# Designing a minibinder against a plant serine-threonine kinase receptor-associated protein

The site on this green-plant serine-threonine kinase receptor-associated protein mixes strand backbone, hydrophobic side chains and charged loops. A binder has to cover the nonpolar surface while finding partners for the polar groups it takes away from water. Every structure and outcome here is computed, and none comes from an experiment.

Target sequence: MRPILLKGHERPLTQVKYNREGDLLVSCAKNLQPCLWSSDDGRRIGTYEGHNGAVWTCDMTWDSDRLITGSADQTIRIWDLPTGKELFEIRHREPCRAVKLSAGERFLAATTDAFIESPPGIHIYNFAEDVSEQSATPVVAWTVPKGRITRVYWTDCNRKLITSHDGGLVRRWDVEVSRPQGLGLLAAGRVGAVFTTGGEDGYVRVHHMDLDYFTTKFF

Starting 64-residue binder: DRVDVEIDGHSVSLPDEQEELIPELIEFLKSISAEVQDIIVAPNGDFAVAFRRDGDSYILIFRR

Predicted complex (target, then binder):
């Protein structure tokens, strides 16, 4: 087996993701343009031009038809993955740190950094199957205590979010998008296993502990 | 059939067929003074190592 070397970005990488099939790979970095690569042969397929700041985060749809990116330029952008065309822009007042599609892709979670006097936040959007129906208005918007939110992902069949924060703190949030009053922070984490792997991503990596172990032992 | 491995302070779960590559990978990354940024596992068992070396960023892909 011969490994394939991609000559990546000139700036530090912020996130790298495979699509579901494993034949495509997206790289985000502190320079402005995410790149799409063929993981089969390492060819650069294209770039996504439009952001005016570091791109911190990305996610891809299940069918690899759309890319979602979040940036220090205070925007979330939705792109046509095969062509690189920008399809939609969601503008915040704060930099976007993390984005994550829900299972089934009905919702998009996005987190923002603190900016000026705004605290960090969590936003949930409906994610439209047809982009002409996409709304830039969140169905949920929460603020959180100080501390950068570094990662977000959905759990419990889209009923909960998990966020990781600077300092190794993990929080779990109940999501009830069908209720008019929504839910706030439910439990600041009983800190689970905390691994820092270096770099600026601050990501907590838990490879030897599954969710059931983590939940049982520490909640 | 998965194995937990650690590469430059990053823990990752890989299909066990990939385990025999890990010692050589660790030696290679050390030999070039690479700083591992992340390890990404594809659903099909391929994996990639994102690293920095001499101010540049690279991605090294391992296909099954």
């Amino acid at each position: 087996m011969r490994p394939i070397l991609l000559k990546g970005h000139e700036r530090p990488l912020t996130q790298v993701k495979y699509n579901r099939e494993g034949d495509l790979l997206v790289s985000c970095a502190k320079n402005l343009q995410p790149c799409l690569w063929s993981s089969d042969d390492g060819r650069r397929i294209g770039t996504y031009e439009g952001h005016n700041g570091a791109v911190w985060t990305c996610d891809m749809t299940w069918d690899s038809d759309r890319l979602i990116t979040g940036s220090a330029d205070q925007t979330i952008r939705i792109w046509d993955l095969p062509t690189g065309k920008e399809l939609f822009e969601i503008r915040h007042r704060e930099p976007c740190r993390a984005v994550k599609l829900s299972a089934g892709e009905r919702f998009l979670a996005a987190t923002t950094d603190a900016f000026i006097e705004s605290p960090p936040g969590i936003h949930i959007y409906n994610f439209a199957e047809d982009v002409s129906e996409q709304s830039a208005t969140p169905v949920v918007a929460w603020t959180v205590p100080k501390g950068r939110i570094t990662r977000v992902y959905w759990t419990d069949c889209n009923r909960k979010l998990i966020t990781s924060h600077d300092g190794g703190l993990v929080r779990r949030w109940d999501v009830e998008v069908s209720r008019p009053q929504g839910l706030g922070l439910l439990a600041a984490g009983r800190v689970g296993a905390v691994f820092t792997t270096g770099g600026e991503d601050g990501y907590v990596r838990v490879h030897h502990m599954d969710l059931d172990y983590f939940t049982t032992k520490f909640f | 059939d998965r194995v937990d491995v650690e590469i430059d302070g990053h823990s990752v779960s890989l299909p066990d067929e990939q385990e025999e590559l890990i010692p050589e990978l660790i030696e290679f990354l050390k030999s070039i003074s690479a700083e591992v940024q992340d390890i990404i596992v594809a659903p099909n068992g391929d994996f990639a190592v994102a690293f920095r070396r001499d101010g540049d960023s690279y991605i090294l892909i391992f296909r099954r």

In the starting model, binder strand 4 pairs with the target backbone, I59 with target L6 and I61 with target I4. Binder I40, A42 and A48 gather around target Y18.

Each step is compared with the baseline, the best design so far. Mutations are always in the binder, and target residues are marked as such.

## 1. A42L/P43N/R63S

A42L/P43N/R63S sharply reduces predicted binding. In the baseline, A42 rests on target Y18, P43 meets target R20, and R63 forms a salt bridge with target D40. Serine cannot supply that charge, but the variant has no reliable placement from which to judge the cause.

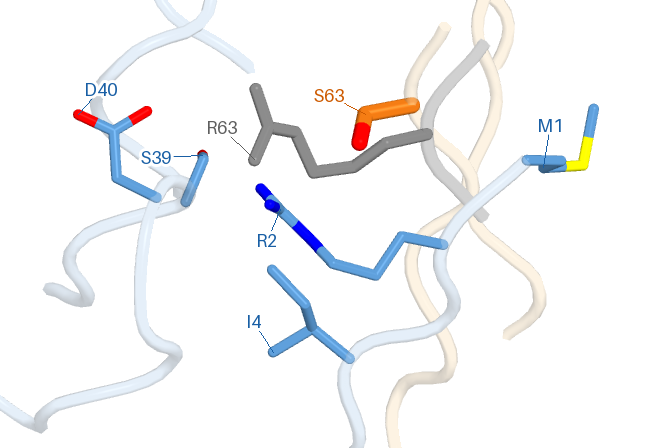
R63S near target S39 and D40, with the old side chain gray, the new one orange and target residues blue. Each close-up shows one of several predicted models, with close polar atoms joined by dashes; the text counts only contacts that most of the models share.

## 2. H10A/V12Y/P43Y/R63L

H10A/V12Y/P43Y/R63L comes out far behind in the prediction. H10 and V12 have no steady target contacts to lose, so suspicion falls on replacing P43 and removing the charge that faces target D40. The new pose is too uncertain to confirm this.

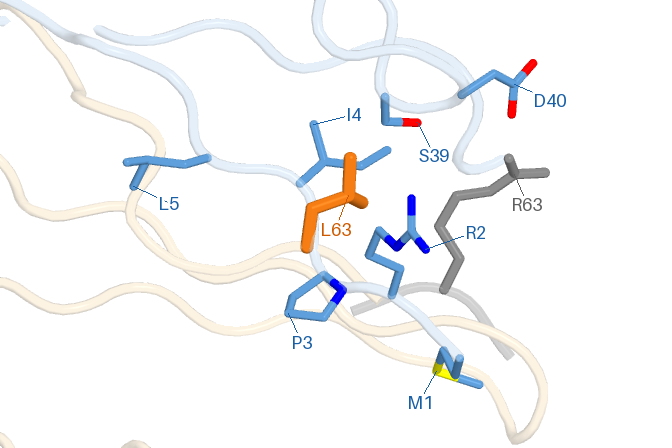
R63L near target S39 and D40, with the variant laid onto the baseline pose.

## 3. A42V/D46V/Y58W

With A42V/D46V/Y58W, predicted binding is greatly reduced. Valines replace the alanine against target Y18 and an aspartate that grazes it, while tryptophan enlarges the ring lying on target L5 and K7. No dependable pose emerges to show which mutation matters.

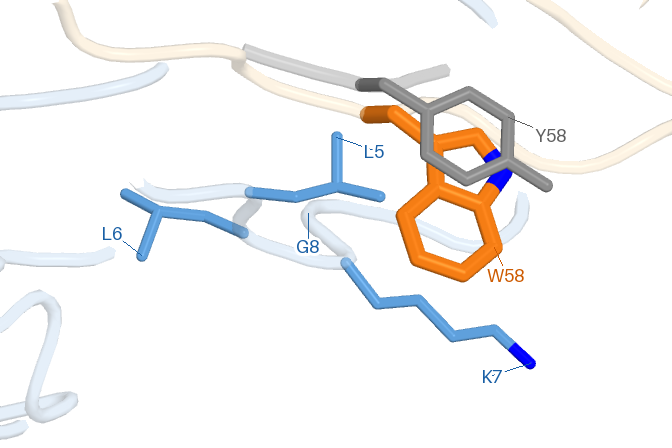
Y58W beside target L5 and K7.

## 4. A42L/F51M/R63D

A42L/F51M/R63D falls far behind in the prediction, and its placement is unresolved. Aspartate at 63 would plausibly repel target D40, although the side chains facing target Y18 and L5 change too. The starting design remains the baseline.

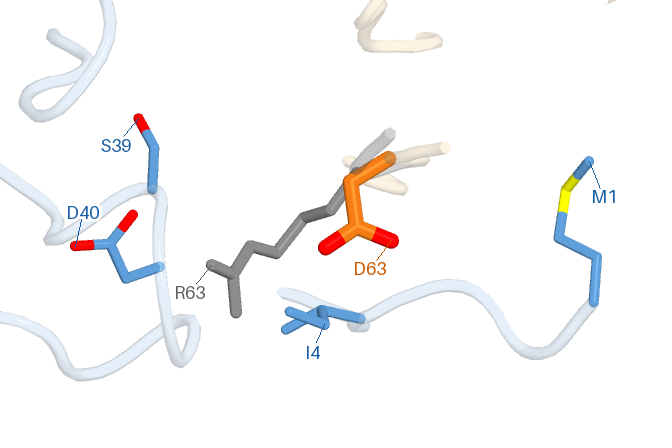
R63D beside target S39 and D40.

## 5. I7V/V12G/A42H

I7V/V12G/A42H improves predicted binding and becomes the baseline. H42 keeps alanine's contact with target Y18 and adds hydrogen bonds to the backbone of target N19, R20 and G22. Its polar ring can satisfy this loop as leucine and valine cannot. Positions 7 and 12 have no steady contacts, making histidine the likeliest contributor, but the pose shifts and no mutation is isolated.

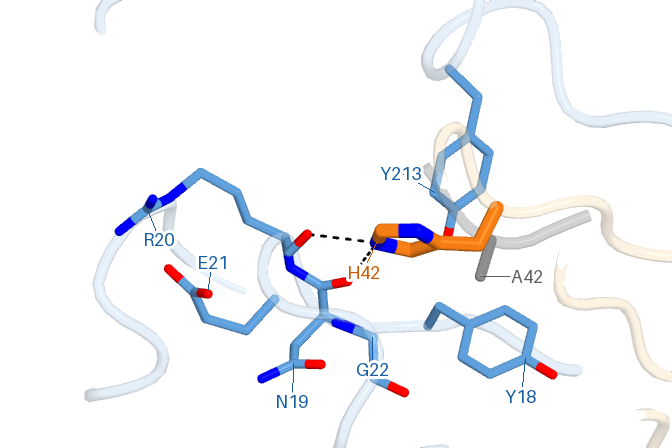
A42H at target Y18, N19, R20 and G22.

## 6. P23R/S57N/R63K

P23R/S57N/R63K comes out ahead in the prediction and is kept. Where serine hydrogen-bonds to the backbone of target R11, N57 reaches that of target H9 as well. K63 preserves the salt bridge to target D40. R23 lands near the like charge of target K217, a possible cost that the shifted interface seems to absorb.

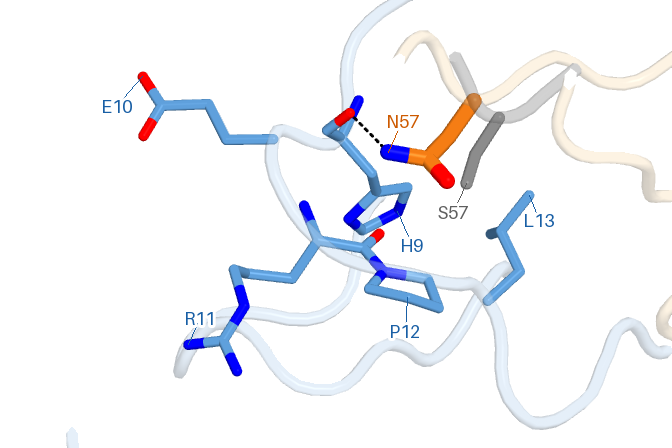
S57N beside target H9, R11 and L13.

## 7. V3S/D38L/L60M

After V3S/D38L/L60M, predicted binding is much reduced. L38 still touches target Q15 and V16 but lacks aspartate's salt bridge to target R151 and hydrogen bond to the target V16 backbone. S3 loses valine's contacts with target R172 and T197 as the binder moves. M60 adds target P3 to its packing, apparently too little to compensate.

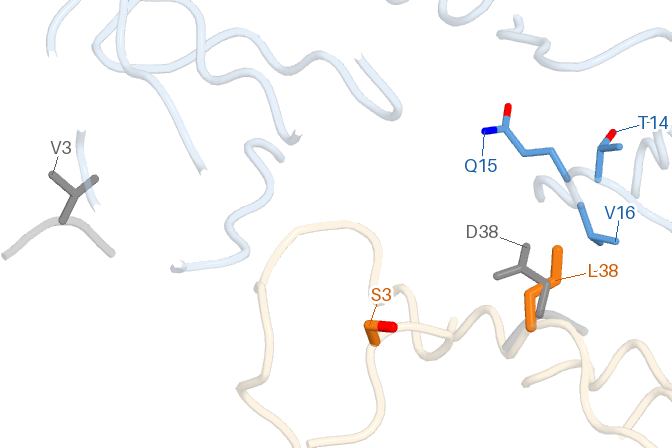
V3S and D38L with target T14, Q15 and V16, the old binder laid onto the new pose.

## 8. D1S/D8Q/I40V/R64N

D1S/D8Q/I40V/R64N improves predicted binding, and all four mutations carry forward. Q8 trades a salt bridge with target K17 for packing on target Y18 and a hydrogen bond to its backbone. In the shifted pose, S1 hydrogen-bonds to target L211 and D212, and its neighbours engage the same stretch. V40 still covers target V16 and Y18, and N64 stays peripheral, so the gain may come from the binder's N-terminal region.

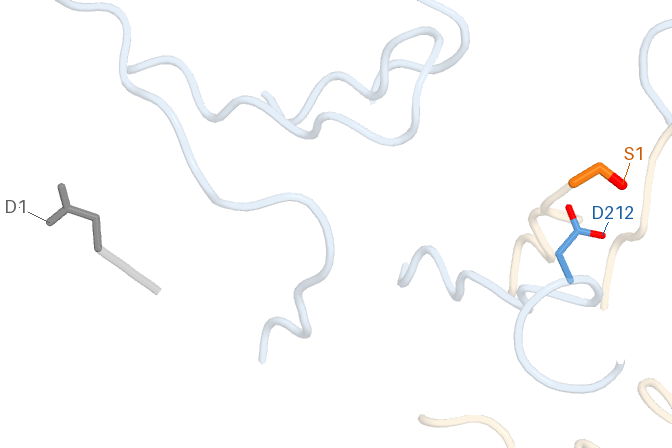
D1S near target D212, with the old binder laid onto the new pose.

## 9. D38E/F47M/R52Y

D38E/F47M/R52Y comes out behind in the prediction. The longer E38 retains the salt bridge to target R151 but lets go of target V16. Packing on target M1 disappears at position 47, as does packing on target P12 at 52. These losses may add up.

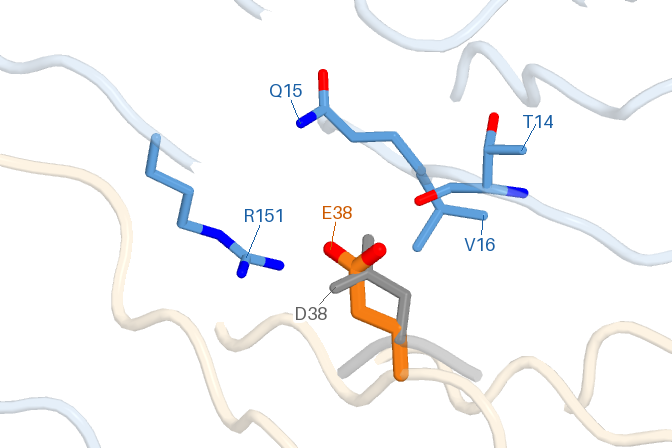
D38E among target Q15, V16 and R151.

## 10. Q37Y/D38F/F51I

With Q37Y/D38F/F51I, predicted binding is improved, giving a new baseline. F38 gives up aspartate's polar bonds but spreads across target L13, T14, Q15 and V16. Y37 keeps glutamine's packing on target P12 and L13 without its hydrogen bond, and I51 withdraws from target L5. Broad aromatic coverage may repay the lost bonds where the leucine of step 7 does not, though the accompanying mutations differ.

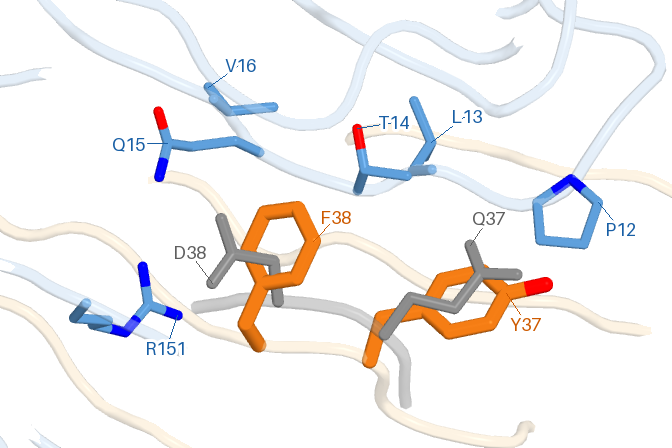
D38F and Q37Y along target P12 to V16, with target R151.

## 11. R2E/D4P/H10P

R2E/D4P/H10P leaves predicted binding essentially unchanged and is not adopted. E2 and P4 settle against target F218, while the salt bridge from D4 to target R151 disappears, perhaps an even exchange. Position 10 stays disengaged.

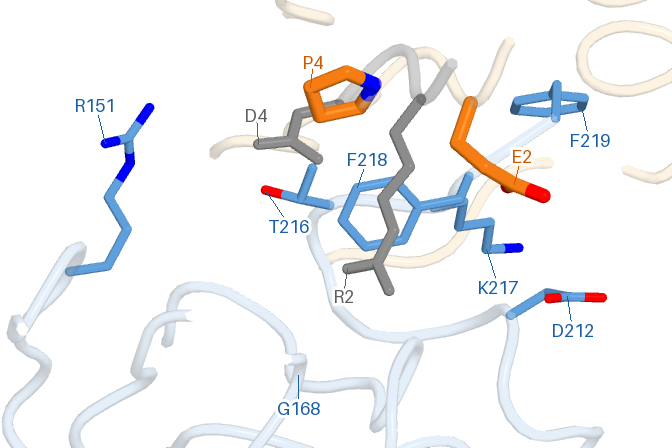
R2E and D4P with target R151 and F218.

## 12. V40E/Y58D/L60F

V40E/Y58D/L60F strongly reduces predicted binding. The new contacts look attractive: D58 forms a salt bridge with target K7, F60 reaches target P3, and E40 reaches target K17. However, E40 puts a carboxylate against target V16 and Y18, where shedding water is probably costly, and position 58 loses its ring over target L5 and K7.

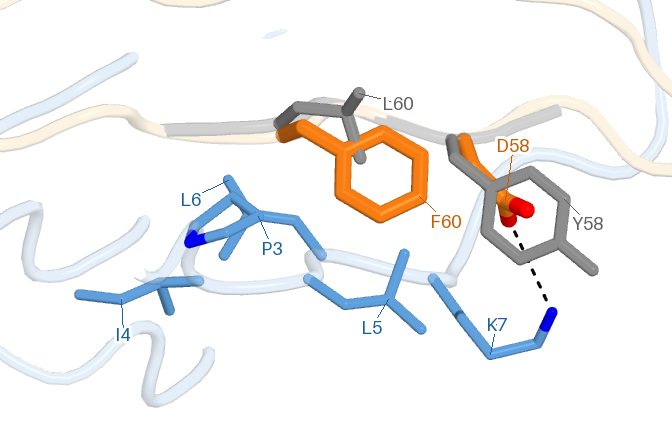
Y58D and L60F along target P3, L5 and K7.

## 13. A50F/I51V/I61V

A50F/I51V/I61V ends up behind in the prediction. V61 keeps its strand pairing but no longer reaches target S39, and V51 loses a marginal contact. F50 covers target P12 and L13 while Y37 loses both, suggesting that the new ring displaces an existing one.

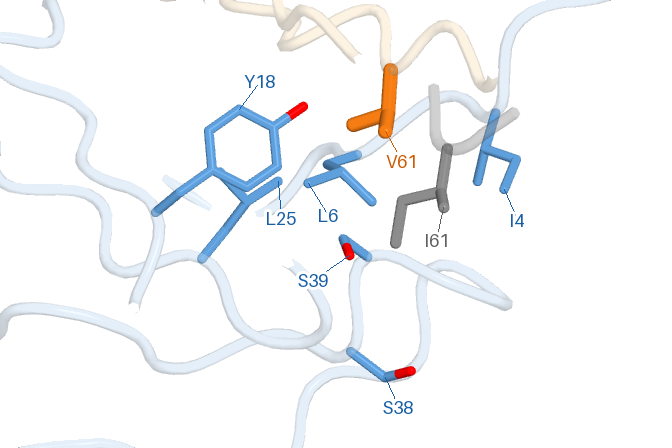
I61V among target I4, L6, L25 and S39.

## 14. G9E/D46Q/A50R

For G9E/D46Q/A50R, predicted binding is heavily reduced, and the binder cannot be placed with confidence. G9 and D46 make little contact in the baseline, whereas A50 sits against target L13. A long, charged arginine may fit that nonpolar spot poorly.

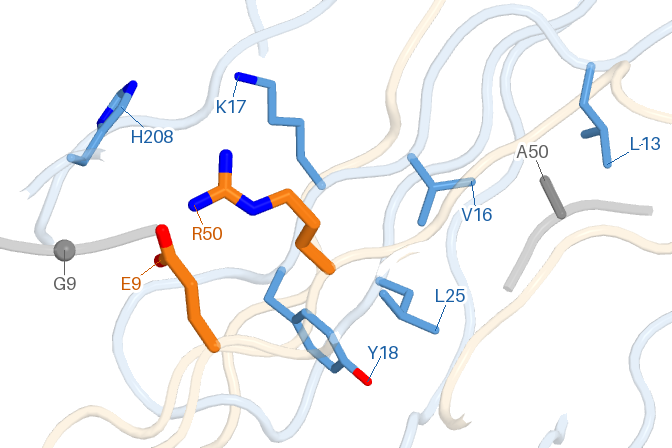
A50R and G9E with target L13, K17 and Y18, the variant laid onto the baseline pose.

## 15. G12V/R23P/N57S

G12V/R23P/N57S restores three starting residues and comes out far behind in the prediction. Like asparagine, S57 bonds to target H9 and R11, and positions 12 and 23 hardly engage, so local contacts explain little. The pose shifts, and salt bridges from D4 to target R151 and D56 to target K7 vanish, hinting at an indirect effect.

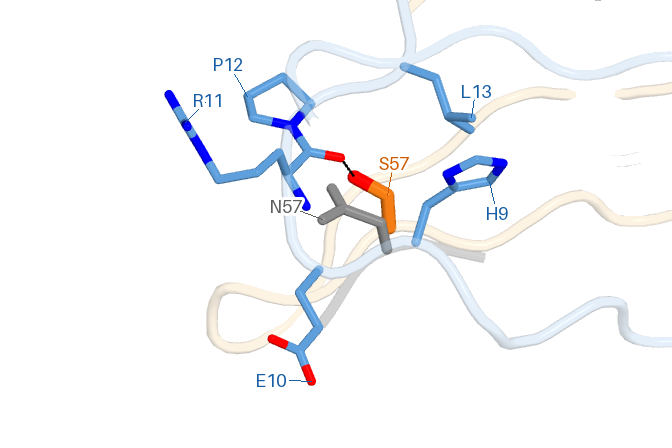
N57S beside target H9, R11 and L13.

## 16. Y37F/F38V/L60A/I61F

Y37F/F38V/L60A/I61F reduces predicted binding by a wide margin. F37 leaves target P12 and L13, V38 holds only target V16, and A60 merely brushes target L5. The bulkier F61 reaches target W37, but both it and I59 lose their packing on target L6. Thinner hydrophobic coverage is a likely cause.

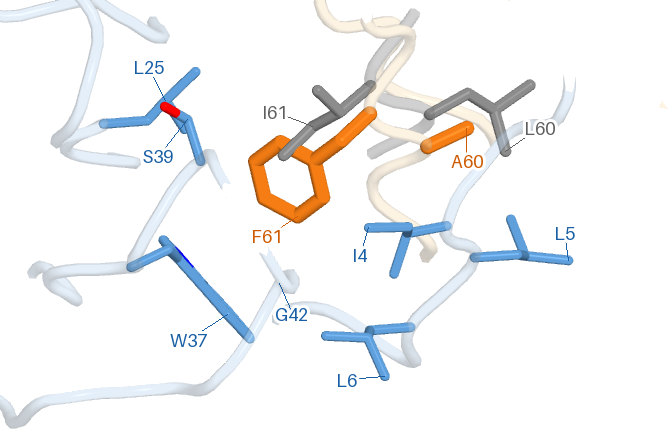
I61F and L60A among target L5, L6, L25 and W37.

## 17. V5R/E6R/F62Y

V5R/E6R/F62Y lands behind the baseline in the prediction. Reversing the charge at 6 removes salt bridges to target K17 and R151, and Q8 leaves target Y18 as the pose shifts. Y62 keeps its contacts with target M1 and P3, and position 5 stays marginal, so positive charge near a basic patch is the probable problem.

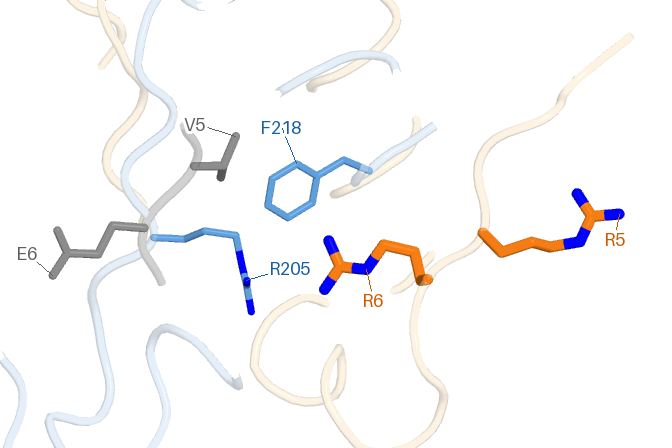
V5R and E6R with target R205 and F218, the old binder laid onto the new pose.

## 18. H10W/Y58R/L60G

With H10W/Y58R/L60G, predicted binding is reduced. R58 brings a like charge beside target K7, and both it and G60 give up packing on target L5. Glycine may also loosen the strand. W10, like histidine, finds no steady partner.

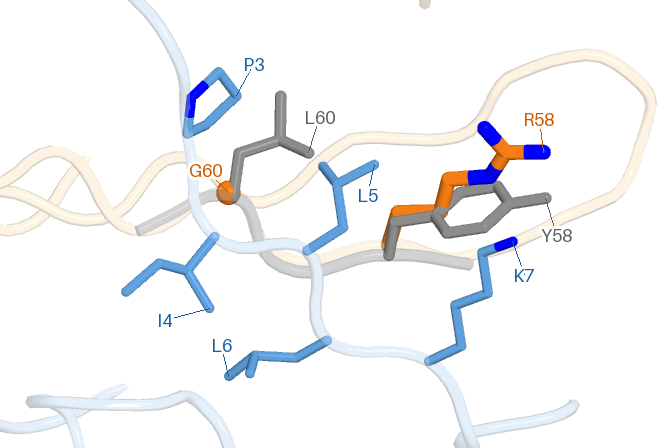
Y58R and L60G beside target L5 and K7.

## The resulting design and what the target wants

The best design is the baseline from step 10, combining the mutations of steps 5, 6, 8 and 10. It comes out far ahead of the start in the prediction, with a confidently modelled interface.

Final sequence: SRVDVEVQGHSGSLPDEQEELIRELIEFLKSISAEVYFIVVHPNGDFAVAIRRDGDNYILIFKN

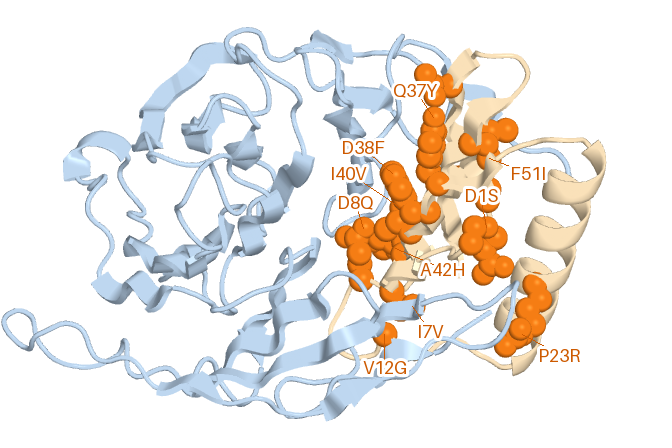
The final complex, with the target pale blue, the binder pale orange and side chains that differ from the start as orange spheres.

The predictions favor a binder strand paired with target I4 and L6, with isoleucines at 59 and 61 packing around target L6. Alongside, Y58 and L60 cover target L5. On strand 2, they favor aromatics at 37 and 38 over target P12 to V16, an aliphatic residue at 40, and histidine at 42 bonding to the loop after target Y18. Position 50 appears best kept small.

Around this core, the favored design places acids at 4 and 6 near target R151, an acid at 56 near target K7, and a base at 63 near target D40. Amides at 8 and 57 hydrogen-bond to the target backbone.

Because mutations come in groups, individual preferences remain inferences. Taken together, the predictions argue against charge at 40 or 50, larger aliphatics at 42, stripping the side chain at 60, and arginine facing the target's basic residues from 6 or 58.